User: The target is an RNA polymerase sigma-70 region 2 domain-containing protein from unclassified Gemmatimonadota.

Target sequence: MTQPLTPDACLVERMAAGDRGAGQELAERHRLSVYARVYAMLIDPGAAEQVVVQTFDQAWRSAREFKASAASPLAWLVGIARGLAERRKRWMARSDSPIEPPRS

Starting nanobody, numbered sequentially: QVQLQESGGGLVQAGGSLRLSCTTSGRTSSIRVLSWFRQAPGEEREFVGAITSLLDMKYYADSVKGRFTISRDNAKNTFYLQMNSLKTEDTAVYYCAAQKRITGIGSEEKYDYWGQGTQVTVSS

Predicted structure:
Amino acid sequence: MTQPLTPDACLVERMAAGDRGAGQELAERHRLSVYARVYAMLIDPGAAEQVVVQTFDQAWRSAREFKASAASPLAWLVGIARGLAERRKRWMARSDSPIEPPRS
Amino acid sequence: QVQLQESGGGLVQAGGSLRLSCTTSGRTSSIRVLSWFRQAPGEEREFVGAITSLLDMKYYADSVKGRFTISRDNAKNTFYLQMNSLKTEDTAVYYCAAQKRITGIGSEEKYDYWGQGTQVTVSS
Repeated sequence: MTQPLTPDACLVERMAAGDRGAGQELAERHRLSVYARVYAMLIDPGAAEQVVVQTFDQAWRSAREFKASAASPLAWLVGIARGLAERRKRWMARSDSPIEPPRS
Repeated sequence: QVQLQESGGGLVQAGGSLRLSCTTSGRTSSIRVLSWFRQAPGEEREFVGAITSLLDMKYYADSVKGRFTISRDNAKNTFYLQMNSLKTEDTAVYYCAAQKRITGIGSEEKYDYWGQGTQVTVSS
């Protein structure tokens, strides 16, 4: 008999209480979905993997701040990932100058 | 500062198993990724696998998937490389490494701290 999956909100609540197993389960459950969103923004597999790891690292660190009334756990994770991907994208655009001759 | 020390290397027959250990000490709270690399004579150092420090997300090189497993014992500040079904091609010096950021997980130049290495020799 299979058991139903623990709801995402329960996993985040347990993460906030220090349960690393809940964080690991949340990451395993959603890492591919987060990857797909990030890859669509960066078009770079290595950069996308980095942002995925950073997303769950930040989710772990900020789980106590999660507000279920403001967002679902998945929307919250995607929000973190988008912010990180946007920062990475701006960094990549700035890097066009330092290694190669300036365009302007 | 972080110090890393490998142990558990040695001679093993092909098909056999061996477990490497990497003990971390110093300001270990700064570590975000722990990894194993290896280098055979005359070859470049190659990524073997990694584990993230907070949620134990694991990554493996294709050449070792299904045969090698990374794990941690936080109480002992130690992480492990369990190597099963060893092949002569796995003969190398194995290094543990750590980085303070979550950057190129398989890119050796992104790692801040390195152990001195432990020899693994797989005989046919």

Advisor: All structures and outcomes here are computed, not measured, with each effect judged by comparing predicted interfaces.

User: What do L54R and L55I do to the binder?

Advisor: Predicted binding is much weaker, so the starting design remains the parent. In its CDR2, L54 rests on target W60 and makes a backbone hydrogen bond to target R20, while L55 sits against target G23, F56 and W60. The mutant cannot be placed reliably. It may disrupt this nonpolar packing, but neither mutation can be blamed alone.

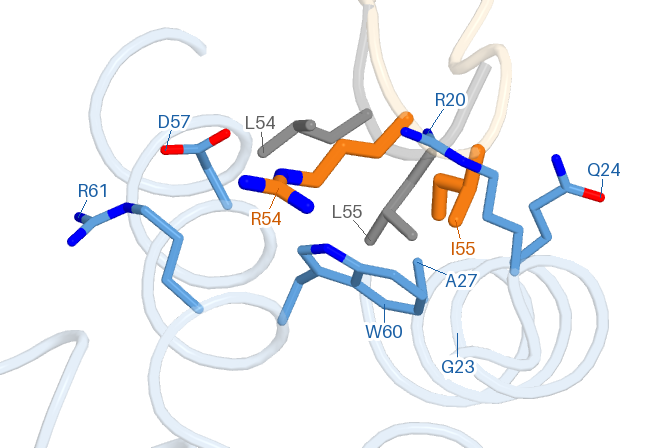
L54R and L55I laid onto the parent's pose near target R20, G23 and W60, with old side chains gray, new ones orange and target residues blue. Here and below, any dashes link polar atoms that lie close in one sampled model; the discussion ignores those that don't recur across predictions.

User: What about L54I with I105F?

Advisor: This mutant is more likely to bind, by the model, and becomes the parent. Binder I54 still lies against target W60. In CDR3, I105 only grazes target V53, whereas F105 packs against it. The larger ring plausibly covers that nonpolar side chain better, though either mutation could contribute.

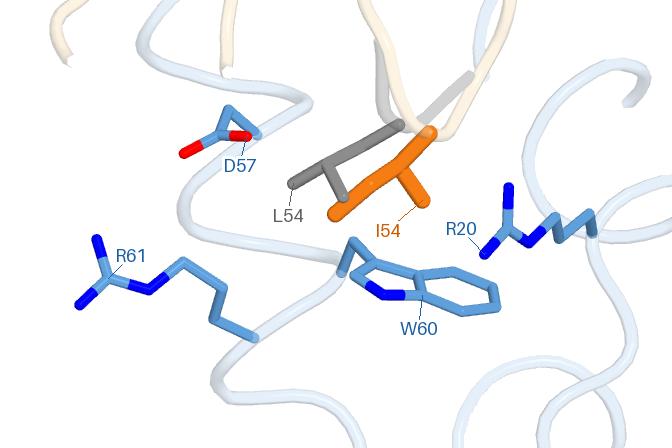
L54I beside target R20, D57, W60 and R61.

User: How do R32F and M57L fare?

Advisor: They make predicted binding far weaker and are dropped. The parent's R32, in CDR1, has no steady contact, but its M57, in CDR2, lies across target A27, V53 and F56. Branched leucine may fit there less well than flexible methionine, though the mutant has no dependable pose to confirm it.

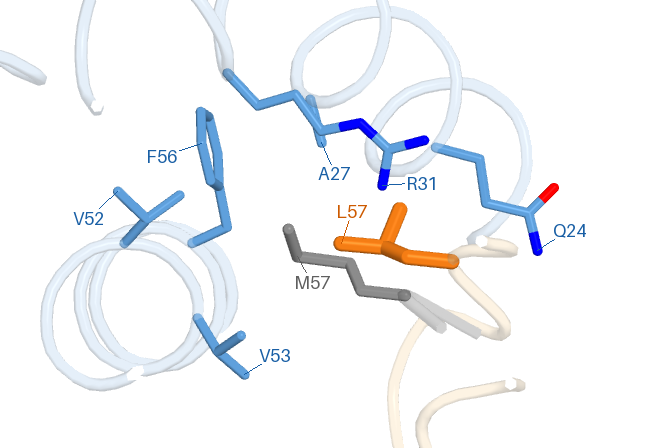
M57L among target A27, V53 and F56.

User: And V33L with G106N?

Advisor: Predicted binding is stronger, and both mutations carry forward into the new parent. Binder position 33, in CDR1, makes no lasting contact before or after. G106 has none either, but N106 packs against target E100 and forms a backbone hydrogen bond with it. Binder R32 also gains target R61, and F105 gains target Q50. The added hold on a target loop may explain the improvement, although an indirect effect of L33 is possible.

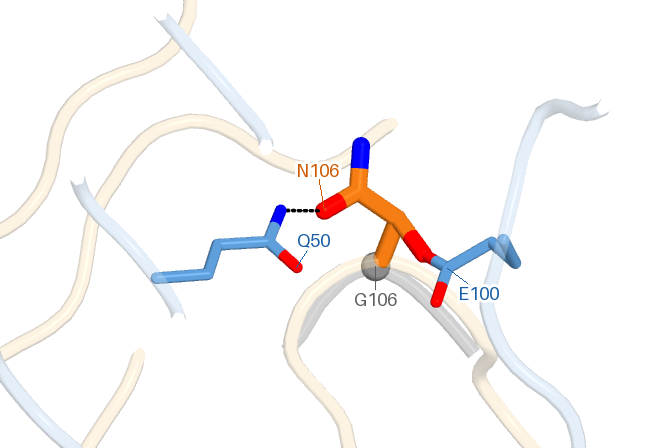
G106N near target Q50 and E100, with the old binder laid onto the new pose.

User: What happens with I54L, D56E and S107T?

Advisor: The model rates this mutant less likely to bind, so the parent stays. Binder L54 keeps target W60 but loses target R20. The salt bridge from binder D56 to that arginine also goes, as the longer E56 merely brushes target Q24. In CDR3, T107 lacks the backbone hydrogen bond that S107 makes to target E100, and binder R32 loses its salt bridge to target D57. Any of these losses could matter.

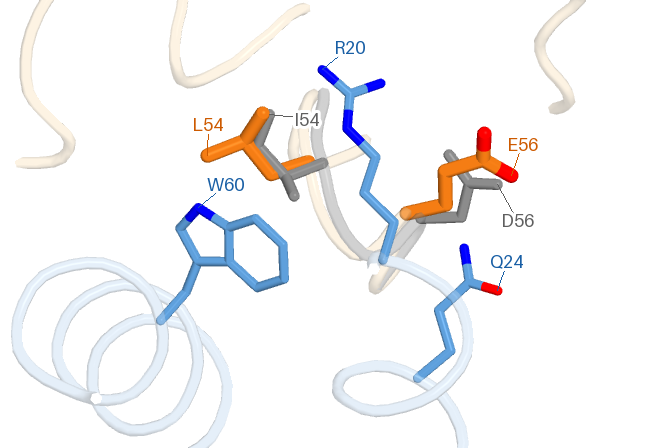
I54L and D56E with target R20, Q24 and W60.

User: What is the effect of T52D and Y59H?

Advisor: Predicted binding is much weaker, and neither CDR2 mutation is kept. Binder H59 retains the tyrosine's contacts with target E49 and Q50, adding a hydrogen bond to the former and packing against target G46. However, binder T52, which skims target V53, becomes an aspartate close to target D57. Repulsion between the two acids is a plausible cause. Binder R32 also loses target R61, and I102 its backbone hydrogen bond to target Q54.

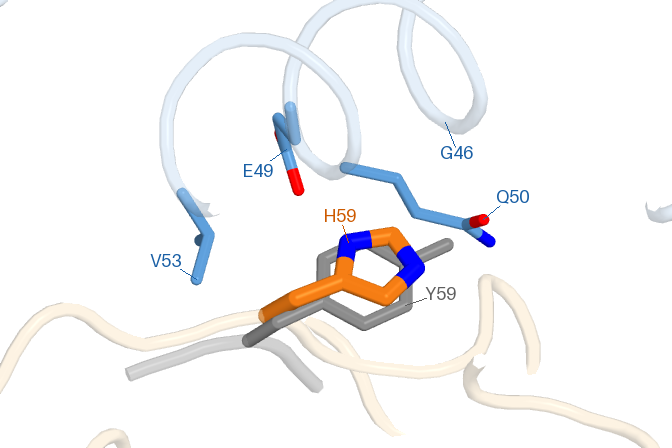
Y59H against target G46, E49 and Q50.

User: How about I54L, F105I and S107T together?

Advisor: Binding is predicted to be weaker, leaving the parent in place. Binder I105 touches target Q50 and V53, as the phenylalanine does. The visible losses lie elsewhere: L54 lets go of target R20, T107 of target E100, and R32 of target R61.

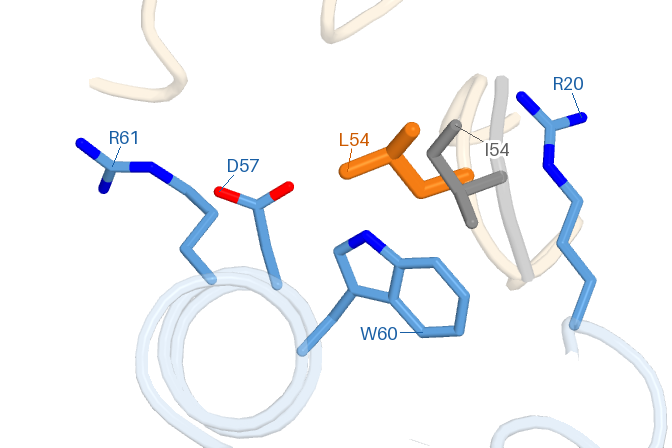
I54L near target R20, W60 and R61.

User: And I54L paired with K110E?

Advisor: This pair is less likely to bind, by the model, and is set aside. Binder L54 keeps target W60 and the backbone hydrogen bond to target R20, but no longer packs against that arginine. In CDR3, K110 lightly touches target P101, P102 and R103, while E110 has no stable contact. A new backbone hydrogen bond from binder S53 to target R20 apparently does not compensate.

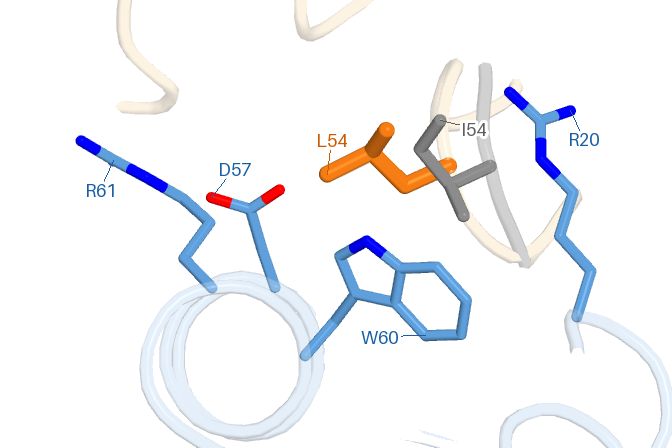
I54L with target R20, D57 and W60.

User: What do L55D and S107T give?

Advisor: Far weaker predicted binding, so the parent is unchanged. Its L55 nestles among target G23, Q24, F56 and W60, and its S107 bonds to target E100. The mutant has no trustworthy pose. Aspartate is the likelier problem, since burying a charge against aromatic rings strips away its water without offering a partner.

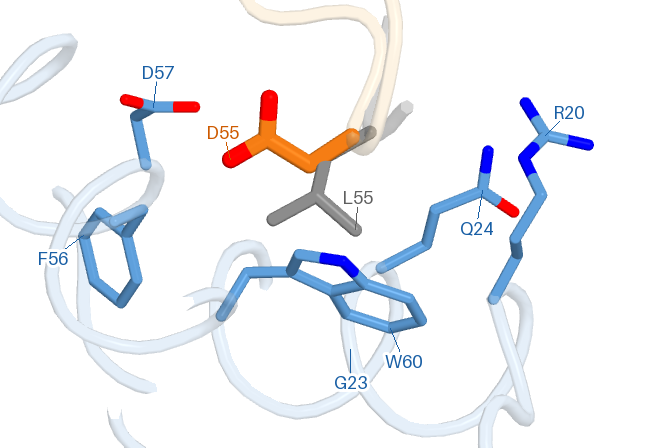
L55D laid onto the parent's pose among target G23, Q24, F56 and W60.

User: What about R32W, T52F and L55Q?

Advisor: By the model, this mutant is much less likely to bind, and it is discarded. It removes the binder arginine that pairs with target D57, puts a bulky ring where T52 just reaches target V53, and replaces the leucine on target F56 and W60 with a polar amide. Each could hurt, and the new contacts cannot be modelled with confidence.

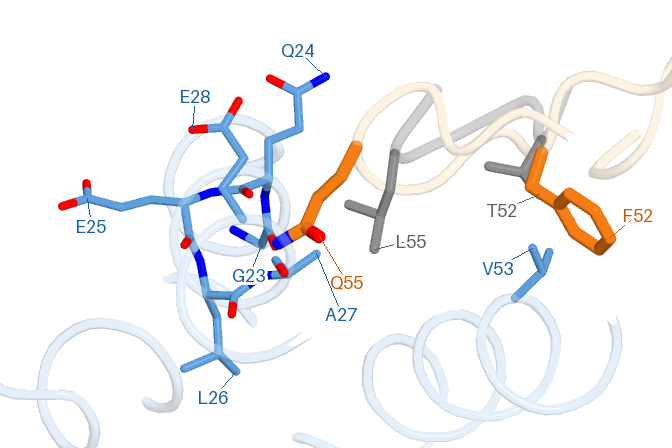
L55Q and T52F laid onto the parent's pose near target G23, Q24, A27 and V53.

User: How does R32N with M57Y compare?

Advisor: Predicted binding is far weaker than for the parent, which stays. Binder N32 trades a salt bridge with target D57 for a hydrogen bond and packing. Binder M57 touches target A27, R31, V53 and F56, but Y57 keeps only the valine and turns to target E49. The whole pose shifts, pulling binder L55 off target G23 and W60 and bringing binder R101 against the like-charged target R61. Tyrosine may be too bulky for the methionine's place.

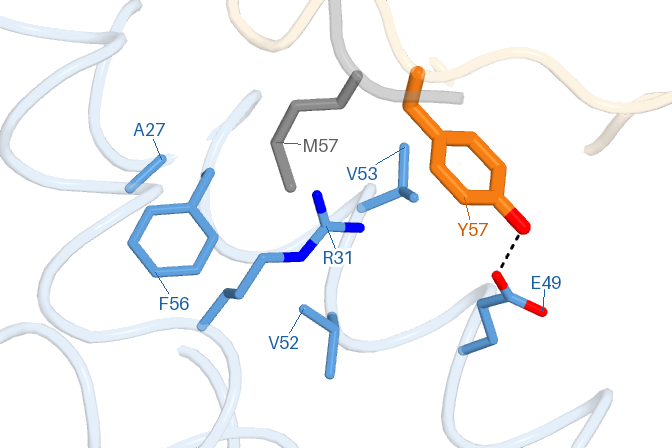
M57Y among target A27, R31, E49, V53 and F56.

User: And I54Y, T103Q and K110W?

Advisor: Predicted binding is essentially unchanged, and the parent is retained. Binder Y54 packs against target R20 and W60 without the backbone hydrogen bond. In CDR3, faint contacts give way to a backbone hydrogen bond between Q103 and target R88, and to packing of W110 on target P101. These larger residues may each be tolerated, or their effects may cancel.

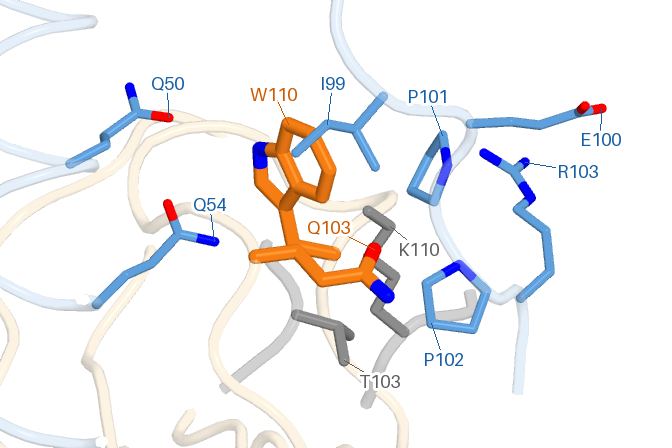
T103Q and K110W near target Q54, P101, P102 and R103.

User: What do I54L and F105I do by themselves?

Advisor: The mutant is far less likely to bind, by the model, and is not kept. Binder L54 loses packing on target R20, and R32 on target R61, while I105 still meets target Q50 and V53. These modest changes do not explain so large a drop. The earlier version that also carries S107T falls less, suggesting that threonine helps in this background.

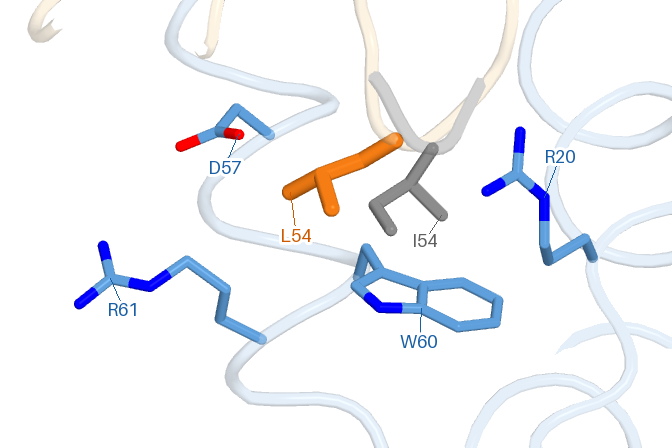
I54L alongside target R20, D57, W60 and R61.

User: What follows from R32K, I102N and K110I?

Advisor: Much weaker binding is predicted, so none carries forward. Binder K32 loses the salt bridge to target D57 yet stays near the positive target R61, perhaps leaving repulsion with nothing to offset it. In CDR3, N102 keeps the backbone hydrogen bond to target Q54, but its packing moves from target D57 to V53. Binder I110 makes no steady contact, and F105 loses target Q50.

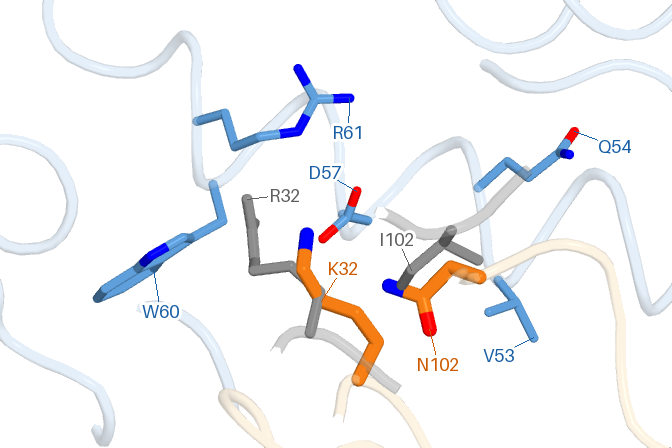
I102N and R32K with target V53, Q54, D57 and R61.

User: How about L55M and I102T?

Advisor: Predicted binding is weaker, and the parent stands. Binder M55 keeps all the leucine's partners and also reaches target M15 and A27. Binder T102 packs against target V53 and D57 but lacks the backbone hydrogen bond to target Q54, and R32 comes off target R61. Those losses may outweigh the wider packing, so touching more residues need not mean a better fit.

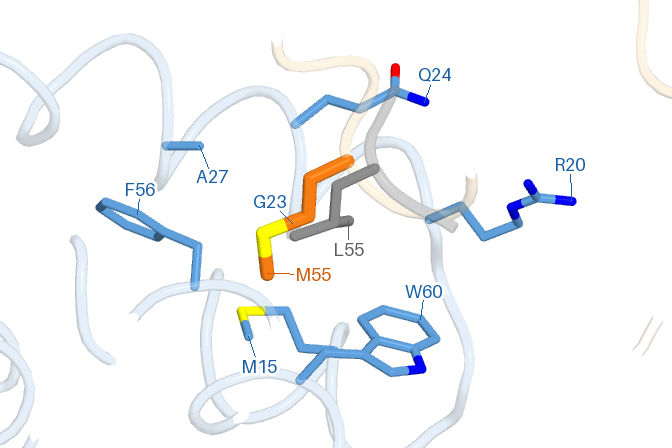
L55M among target M15, G23, A27, F56 and W60.

User: And L55V with Y59N?

Advisor: The model makes this mutant much less likely to bind, and it is dropped. Binder V55 reaches only target G23, giving up target Q24, F56 and W60. Binder N59 hydrogen-bonds to target E49 but loses the tyrosine's packing there and its hold on target Q50. Both replacements seem too short for their sites. Binder R32 also parts from target D57 and R61.

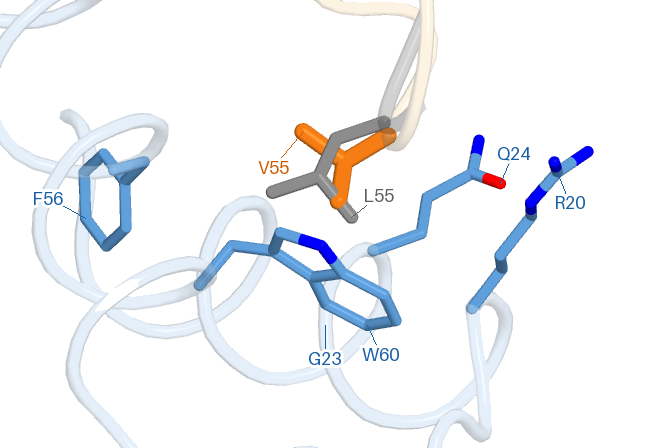
L55V near target G23, Q24, F56 and W60.

User: What happens with F105I and N106Y?

Advisor: They weaken predicted binding, so the parent remains. Binder I105 touches target E49 instead of Q50 and V53, and Y106 loses the asparagine's grip on target E100. Binder I102 also leaves target D57, and R32 leaves target R61. This suggests that CDR3 sits less snugly, though the two mutations cannot be separated.

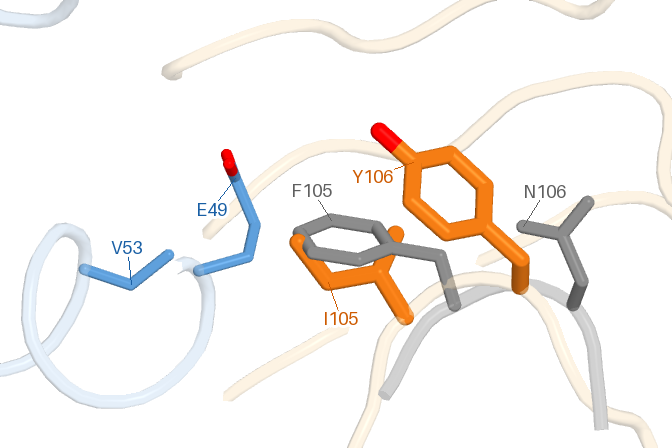
F105I and N106Y near target E49 and V53, with the old binder laid onto the new pose.

User: What about I54F and F105L?

Advisor: By the model, this mutant is about as likely to bind as the parent, which is kept. Binder F54 holds target W60 but not R20, so losing that arginine cannot alone explain why the I54L mutants fare poorly. Binder L105 preserves packing on target Q50 and V53, suggesting that an aromatic ring is not essential there.

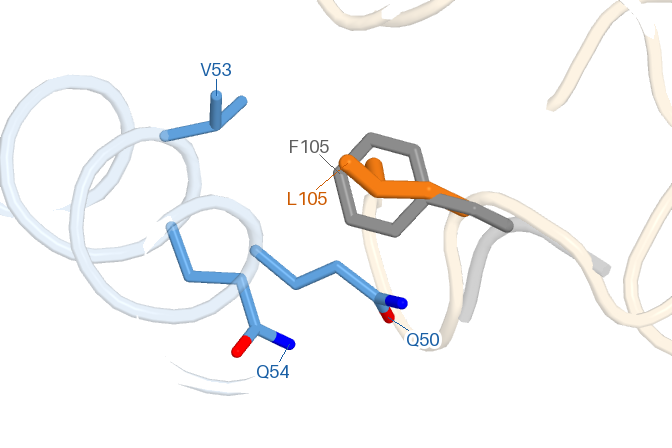
F105L against target Q50, V53 and Q54.

User: How do I54D, S107T and E108P fare?

Advisor: Predicted binding is stronger, making this mutant the parent. Binder D54 gives up target R20, stays against target W60 and forms a salt bridge with target R61, which may outweigh its closeness to the negative target D57. Binder T107 hydrogen-bonds to target E100, replacing the serine's backbone bond. Neither E108 nor P108 has a steady contact, though proline could stiffen CDR3. The gain belongs to the three together.

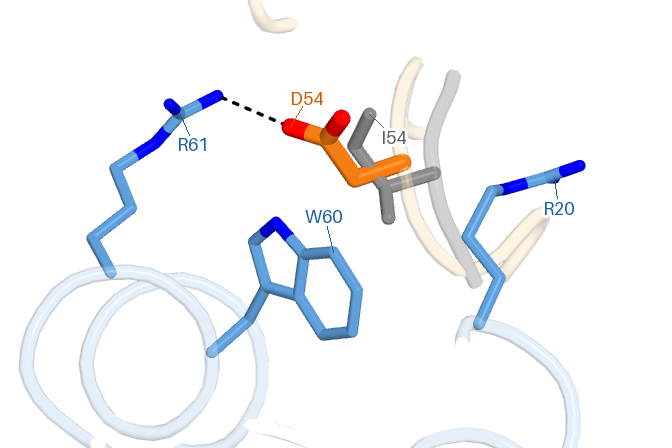
I54D beside target R20, W60 and R61.

User: Which design is best overall, and what does this target want from a binder?

Advisor: The best carries V33L, L54D, I105F, G106N, S107T and E108P. Its predicted binding is much stronger than the starting design's, and its interface is modelled with confidence.

Final sequence: QVQLQESGGGLVQAGGSLRLSCTTSGRTSSIRLLSWFRQAPGEEREFVGAITSDLDMKYYADSVKGRFTISRDNAKNTFYLQMNSLKTEDTAVYYCAAQKRITGFNTPEKYDYWGQGTQVTVSS

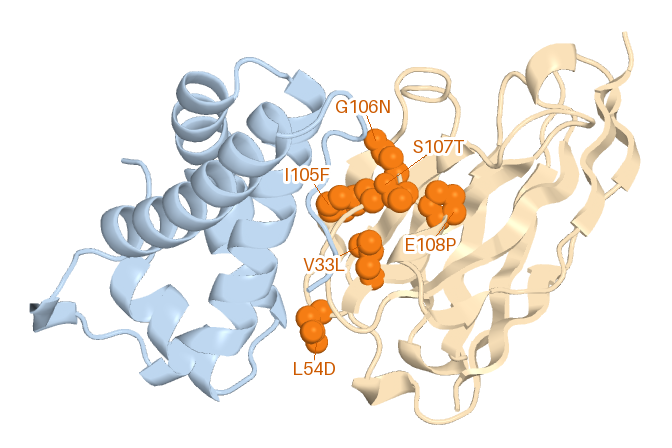
The final complex, with the target pale blue, the binder pale orange and side chains that differ from the start as orange spheres.

The predictions favor a nonpolar CDR2 core on the target's helices: leucine at binder 55 against target G23, F56 and W60, and flexible methionine at binder 57 against target V53 and F56. Beside them, binder Y59 supplies a ring and a hydrogen bond at target Q50, and framework K65 pairs with target E49. Binder position 54 accepts more variety while touching target W60, with aspartate adding a salt bridge to target R61. Binder R32 packs against that same arginine, a contact missing from many mutants with weaker predicted binding.

In CDR3, they favor I102 against target Q54 and D57, phenylalanine or perhaps leucine at binder 105 over target Q50 and V53, and small polar residues at binder 106 and 107 that hydrogen-bond to target E100.

Because the mutations come in groups, what to avoid is an inference. On the binder, the predictions disfavor replacing L55, especially with something short or polar, exchanging R32 or M57, placing an acid at 52, shortening Y59, making 102 polar, and using leucine at 54 or isoleucine at 105.